# Fitting a minibinder to a Prunus glycosyltransferase

The target is UDP-glycosyltransferase 71A15-like from Prunus, possibly just one domain of it.

Target sequence: MRRLVFIPGPGIGHLLSTVEIAKQLAARDHQLFITFLIMKLPFDQLFTNTDASISRRINFINLPEAHVDTQNTGPSSFFKTFVENHKTHVRAAVSESSIQSESNQARLAGLVVDMFCTTMIDVADEFGVPSYVFFTSNAGVSRSCSTSKRFETSMARTRLS

The starting design is a minibinder of 63 residues: SEDEEYIDIAAVARHGDDVVRIYARYVETEDGIVITAYYDEDGNELSLSEVLDKYLEFLRENN

Structure prediction before any mutation:
């Protein structure tokens, strides 16, 4: 049995779209366990799963809040700093997921990170597991965010006309 | 006029030097990004199901 740890982008919209992917993965592989590590935006409520259709092999953990020094962090770098400041909490939770897998007999098999949270690839490297970056339809996300923030990698892009 | 379409990296599975890349064609709408197709590195169109199968294959091969 294998466990994937999902780190969705902050915000309920990113979380819910990523949950749909997780449901499809779990349906395709019955040996797969999935743990979500949720970064809560300021002023949002803690996530509580109320959807009975979600597989019992999928569980959700709300991460502790991470401090962002708003006096020294400009608006353009808030999101990056917010995600980065959760890294220590992600690292701790991944360690505990490995211990808790003893009761479920599921081994850590990789981290699935949102395209805007690629700093978390460092955590996958520290645990010696694969990292998966996944980008899905996210209708309802800010248009300016989508327009100005294409997936940034060393890979080539193609623009159709 | 046409809506602007983009192709960009949509999914990457990575373990050491082993990398599998999936690309997406997408449009930007007032409600966000809508993915209209997935492609492998050879330009073959993939369904979402096929993308997920490639991820599970990668996961199983790296165990």
């Amino acid at each position: 049995m294998r466990r994937l740890v999902f780190i969705p982008g902050p915000g309920i919209g990113h979380l819910l779209s990523t949950v749909e992917i997780a449901k499809q993965l779990a349906a395709r592989d019955h040996q797969l366990f999935i743990t979500f590590l949720i970064m809560k935006l300021p002023f949002d409520q803690l996530f509580t799963n109320t959807d009975a259709s979600i597989s019992r092999r999928i569980n959700f953990i709300n991460l502790p809040e991470a401090h962002v020094d708003t006096q020294n962090t400009g608006p353009s770098s808030f999101f990056k700093t917010f995600v980065e400041n959760h890294k220590t909490h992600v690292r701790a939770a991944v360690s505990e997921s490995s211990i808790q897998s003893e009761s479920n007999q599921a081994r850590l098999a990789g981290l699935v990170v949102d395209m805007f949270c690629t700093t978390m690839i460092d955590v996958a490297d520290e645990f010696g597991v694969p990292s998966y970056v996944f980008f899905t339809s996210n209708a309802g996300v800010s248009r300016s965010c989508s327009t100005s923030k294409r997936f940034e990698t060393s890979m080539a892009r193609t623009r159709l006309s | 006029s046409e809506d602007e379409e983009y192709i960009d990296i949509a999914a990457v599975a990575r373990h050491g030097d082993d990398v599998v890349r999936i690309y997406a064609r997408y449009v930007e709408t007032e409600d966000g990004i809508v993915i209209t197709a997935y492609y492998d590195e050879d330009g073959n169109e993939l369904s979402l199901s096929e993308v997920l199968d490639k991820y599970l294959e990668f996961l199983r091969e790296n165990n």

The binder's first strand pairs with the target's backbone from S131 to F135, and its third strand runs past target T136 to N138. Its helix lies against target L25, R28, Y132 and F134.

Every structure and outcome here is computed, and none is measured. Each design is built from the best one so far, called the reference. Mutations are always in the binder.

## The sheet and its loops

Problem: Assume E2->N/D8->Q/T29->K are introduced. Binder D8 forms a salt bridge with target R157, while the other two make no steady contact. Is binding predicted to drop?

Solution: No, it is predicted to stay about level, and the reference stands. Q8 packs on target F135 and R157, and K29 on target A139, perhaps offsetting the lost bridge.

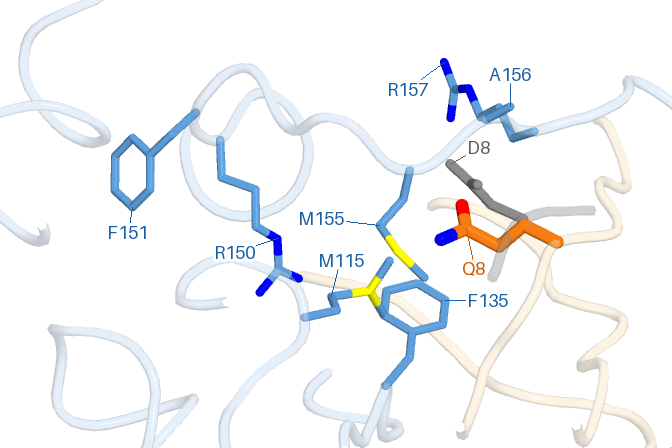
D8->Q near target F135 and R157, with the old side chain gray, the new one orange and target residues blue. Here and below, any dashes link polar atoms that lie close in one sampled model; the text counts only contacts that most of the models share.

Problem: Where does T29->G alone, at that free loop position, stand in predicted binding?

Solution: About level with the reference, which stays. Glycine makes no steady contact either, so probably little is at stake.

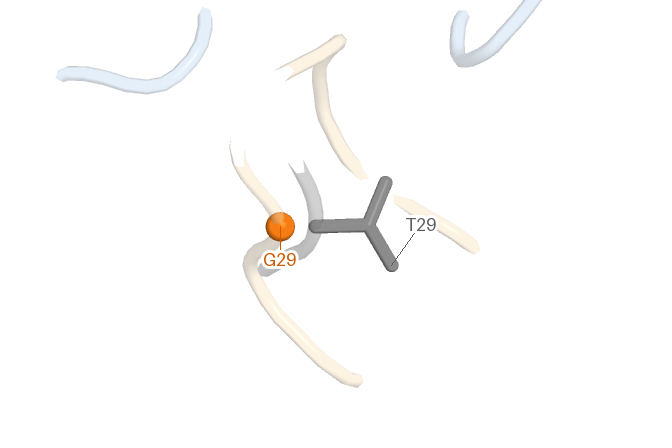
T29->G, with the old binder laid onto the new pose and no target residue close enough to draw.

Problem: Binder E28 grazes target S146 and R150, Y38 grazes target F134 and F135, and L48 packs on target I21. Should we expect E28->F/Y38->L/L48->V to change binding?

Solution: Yes, predicted binding is far worse. No reliable pose emerges, so contacts cannot identify the cause.

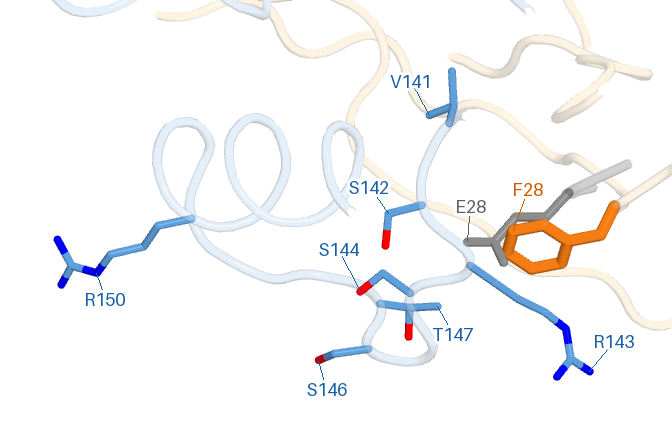
E28->F near target R143, S146 and R150.

Problem: Assume Y26->E replaces a second-strand residue with no steady target contact. Is binding predicted to drop?

Solution: Yes. E26 gains a salt bridge with target R143, but the pose shifts and binder I33 loses its hold on target F135 and N138. The bridge apparently cannot repay that loss.

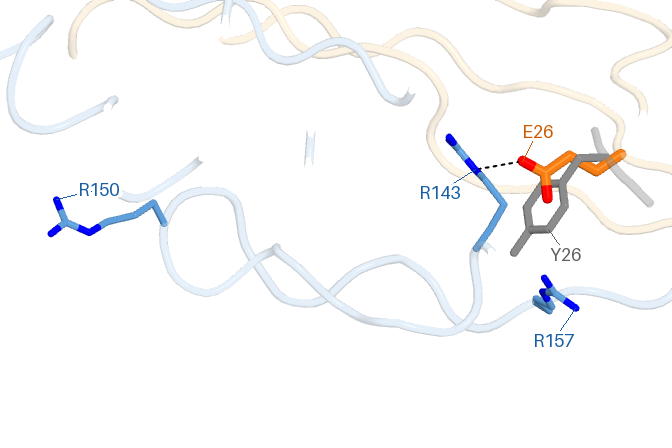
Y26->E near target R143, R150 and R157.

## The helix and neighbouring strands

Problem: Binder L59 packs on target R2, L4 and A109, and its backbone hydrogen-bonds to target Y132. Where does L59->F stand?

Solution: Behind the reference in predicted binding. F59 adds packing on target L32 and Y132 but loses the hydrogen bond. The rigid ring may be too bulky to seat the helix well.

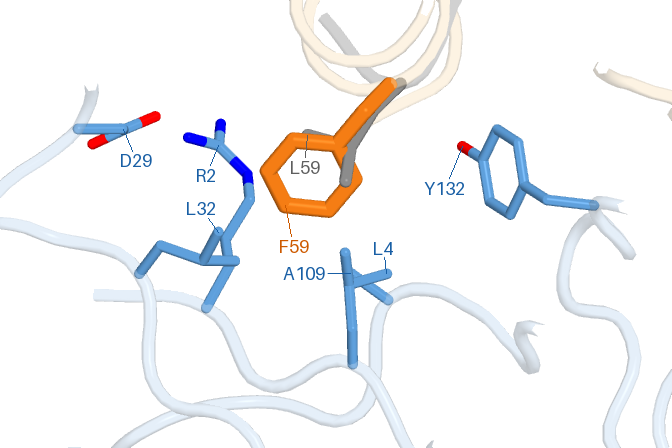
L59->F among target R2, L4, L32, A109 and Y132.

Problem: Binder Y55 packs on target Y132 and F134 and hydrogen-bonds to the backbone of target V133. Should we expect Y55->H to change binding?

Solution: No, predicted binding is about the same, and the reference stays. H55 keeps the packing without the hydrogen bond, suggesting that bond is dispensable.

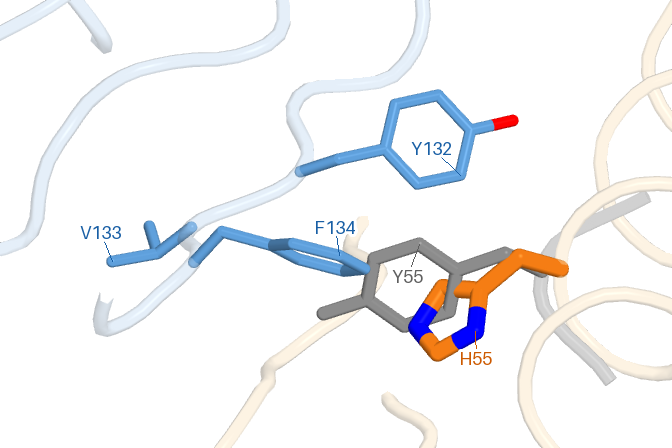
Y55->H beside target Y132, V133 and F134.

Problem: Assume I7->Y/L59->M/N62->H are introduced. Binder I7 brushes target R157, L59 sits against target R2, L4 and A109, and N62 brushes target P130. Is binding predicted to drop?

Solution: No, it is predicted to rise, and all three carry into the new reference. M59 reaches target L32 while keeping the bond to target Y132, and binder H15 gains a hydrogen bond to the backbone of target G128. Y7 and H62 touch little. Methionine's flexibility may help, but no mutation can be credited alone.

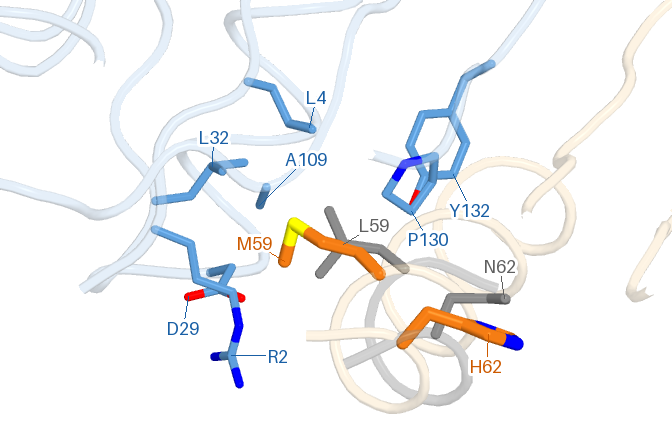
L59->M/N62->H near target L4, L32, P130 and Y132.

Problem: Binder R21 grazes target L160, I33 packs on target F135 and hydrogen-bonds to target N138 and A139, and Y38 bonds to the backbone of target F135. Where does R21->Q/I33->M/Y38->I stand?

Solution: Far behind the reference in predicted binding. The pose shifts, M33 only skims target S137, and the other two lack steady contacts. Detachment of the third strand is a plausible cause.

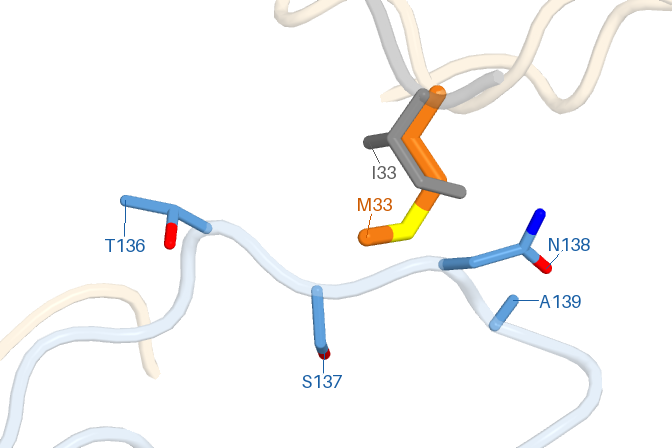
I33->M near target T136 to A139, with the old binder laid onto the new pose.

Problem: Binder A13, in the first strand, packs on target Y132. Should we expect A13->I to change binding?

Solution: Yes, for the worse, by prediction. I13 still touches target Y132, but binder H15 loses its bond to target G128 and I33 leaves target F135. The branched side chain may crowd the paired strands.

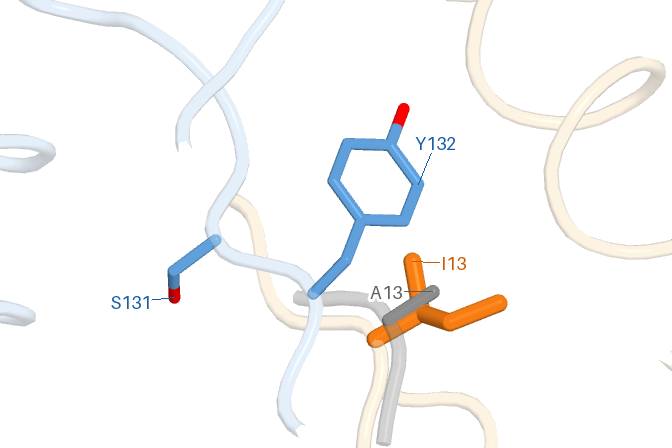
A13->I beside target S131 and Y132.

Problem: Assume R14->A/I33->L/F58->S are introduced. Binder R14 bridges to target D125 and pairs with target S131, I33 holds target F135, N138 and A139, and F58 covers target P130 and Y132. Is binding predicted to drop?

Solution: Yes, steeply. The pose shifts, and although L33 keeps much of its grip, A14 and S58 barely reach the target. Shortening these two probably removes useful anchors, though neither is isolated.

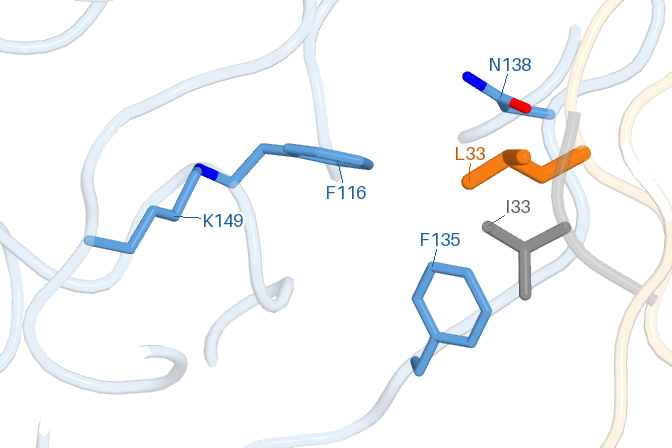
I33->L near target F116, F135 and N138.

Problem: Binder Y55 still contacts target Y132, V133 and F134. Where does Y55->L stand?

Solution: Ahead in predicted binding, so it becomes the reference. L55 packs only on target F134, while binder I9 gains target L160 and N63 regains target R2. A compact nonpolar side chain may let the whole binder settle better.

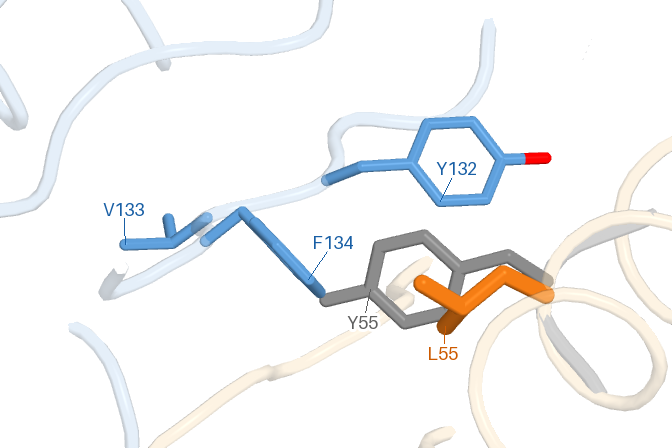
Y55->L beside target Y132, V133 and F134.

## The paired strand and the helix face

Problem: Binder R14 now holds only its backbone pairing with target S131. Should we expect R14->Y to change binding?

Solution: Yes, predicted binding worsens. The pairing survives, but the pose shifts, binder I9 and V12 leave target L160, and H15 loses target G128. Arginine may better suit a spot within reach of the target's acidic D125.

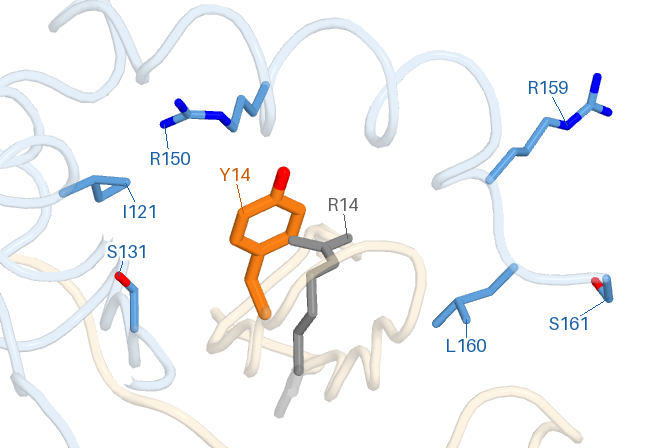
R14->Y near target I121, S131 and L160.

Problem: Assume R14->Y/L52->W/L55->V are introduced. Binder R14 pairs with target S131, L52 packs on target Q24 and L25, and L55 on target F134. Is binding predicted to drop?

Solution: Yes, sharply, with no trustworthy pose. R14->Y is already unfavourable alone, and resizing both leucines may further spoil the helix's fit.

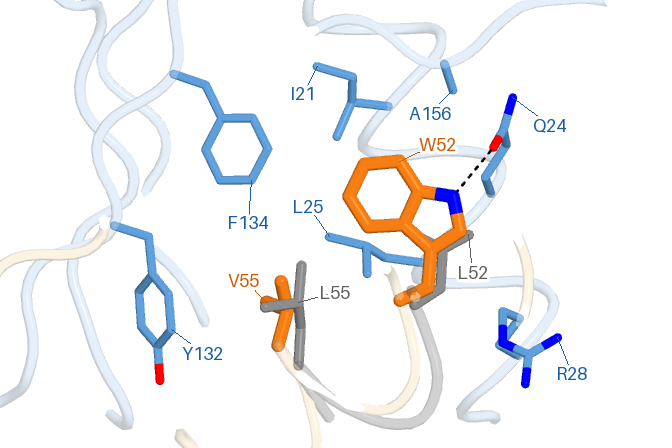
L52->W/L55->V near target Q24, L25, R28 and F134.

Problem: Binder A11 packs on target F134. Where does A11->E stand?

Solution: Behind the reference in predicted binding. E11 pairs with the backbone of target V133, but binder A10 loses its pairing with target F135 and D8 its bridge to target R157. A long, charged side chain probably fits poorly against the aromatic ring.

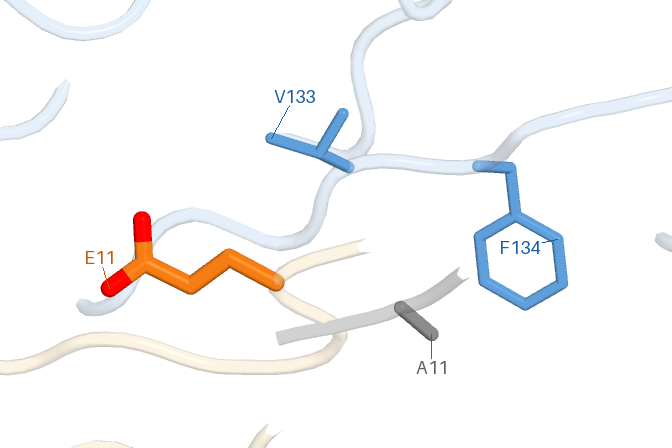
A11->E beside target V133 and F134.

Problem: Binder A10 pairs with target F135, D53 bridges to target R28, and L56 packs on target L25 and D29. Should we expect A10->N/D53->N/L56->Q to change binding?

Solution: Yes, predicted binding is much worse. N10 loses the pairing, N53 and Q56 hydrogen-bond to target R28, and binder M59 loses most of its usual packing partners. The new polar bonds seem a poor substitute, though the blame cannot be divided.

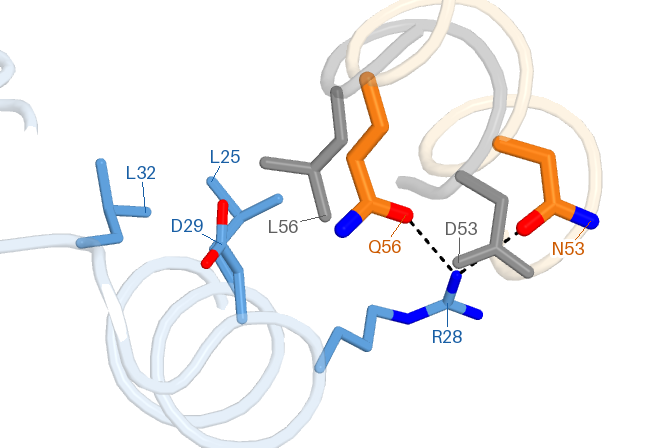
D53->N/L56->Q near target L25, R28 and D29.

Problem: Assume A11->G removes the methyl group that touches target F134. Is binding predicted to drop?

Solution: No, it is predicted to stay about level, and the reference keeps alanine. G11 makes only faint contact, but binder Y38 now packs on target F134 and bonds to target F135 and T136, possibly compensating.

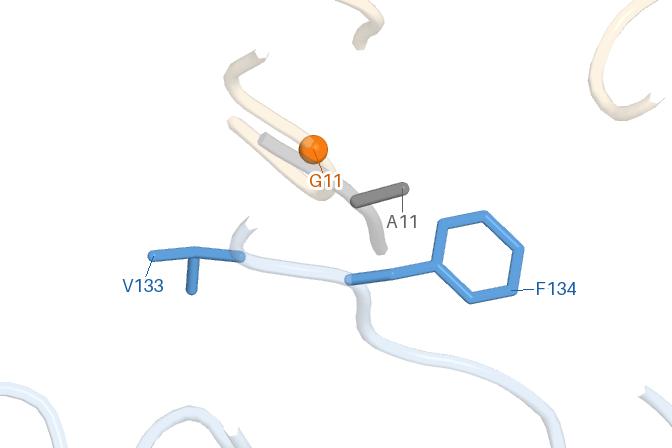
A11->G beside target V133 and F134.

## The edges of the interface

Problem: Binder R14 pairs with target S131, Y26 grazes target F135, and R60 bridges to target D29. Where does R14->D/Y26->W/R60->W stand?

Solution: Behind the reference in predicted binding. D14 and W26 keep the old contacts, and W60 trades the bridge for a hydrogen bond and packing on target R2, D29 and Q31. Binder D8 and H15 lose polar links. Removing two positive charges near target aspartates may contribute.

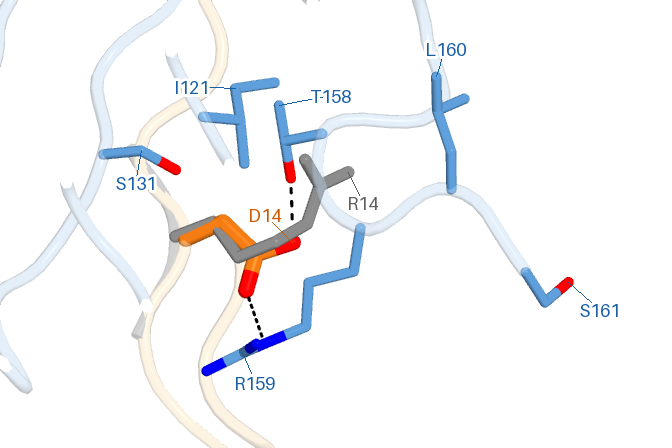
R14->D near target I121, S131 and R159.

Problem: Binder V34, in the third strand, lightly touches target S137 and A139. Should we expect V34->E to change binding?

Solution: Yes, predicted binding improves, making this the reference. The pose shifts, with binder I9 moving onto target F135 and I33 onto target A139. E34 has no steady target contact, so the contacts leave the gain largely unexplained.

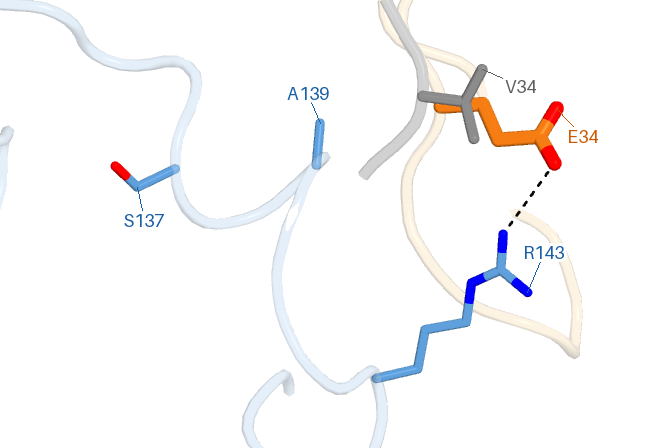
V34->E near target S137, A139 and R143.

## What the target favours

The best design carries I7->Y/V34->E/Y55->L/L59->M/N62->H. Its modelled interface is confident, and its predicted binding is far better than at the start.

Final sequence: SEDEEYYDIAAVARHGDDVVRIYARYVETEDGIEITAYYDEDGNELSLSEVLDKLLEFMREHN

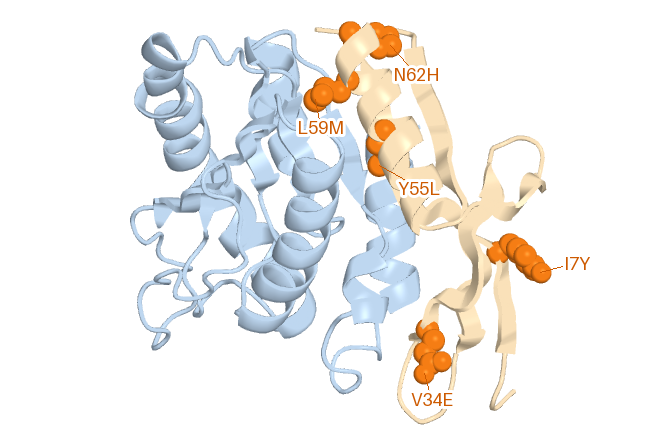
The final complex, with the target pale blue, the binder pale orange and side chains that differ from the start as orange spheres.

The predictions favour a binder strand whose positions 10, 12 and 14 pair with target F135, V133 and S131. They prefer small side chains at binder 11 and 13, facing target F134 and Y132, and arginine at 14, near target D125.

On the binder's helix, they favour leucine at 55 against target F134. The best design also has flexible methionine at 59 near target L4 and L32, leucines at 52 and 56 on target L25, and phenylalanine at 58 over target P130 and Y132. Around this core, binder D53 and R60 complement target R28 and D29, while I33 and I35 rest on target A139. These choices are less certain, since they are tested only in combinations or not at all.

In the binder, the predictions discourage glutamate at 11 or 26, isoleucine at 13, tyrosine at 14 and phenylalanine at 59. An added contact appears to be worth little if it unseats the strands or the helix.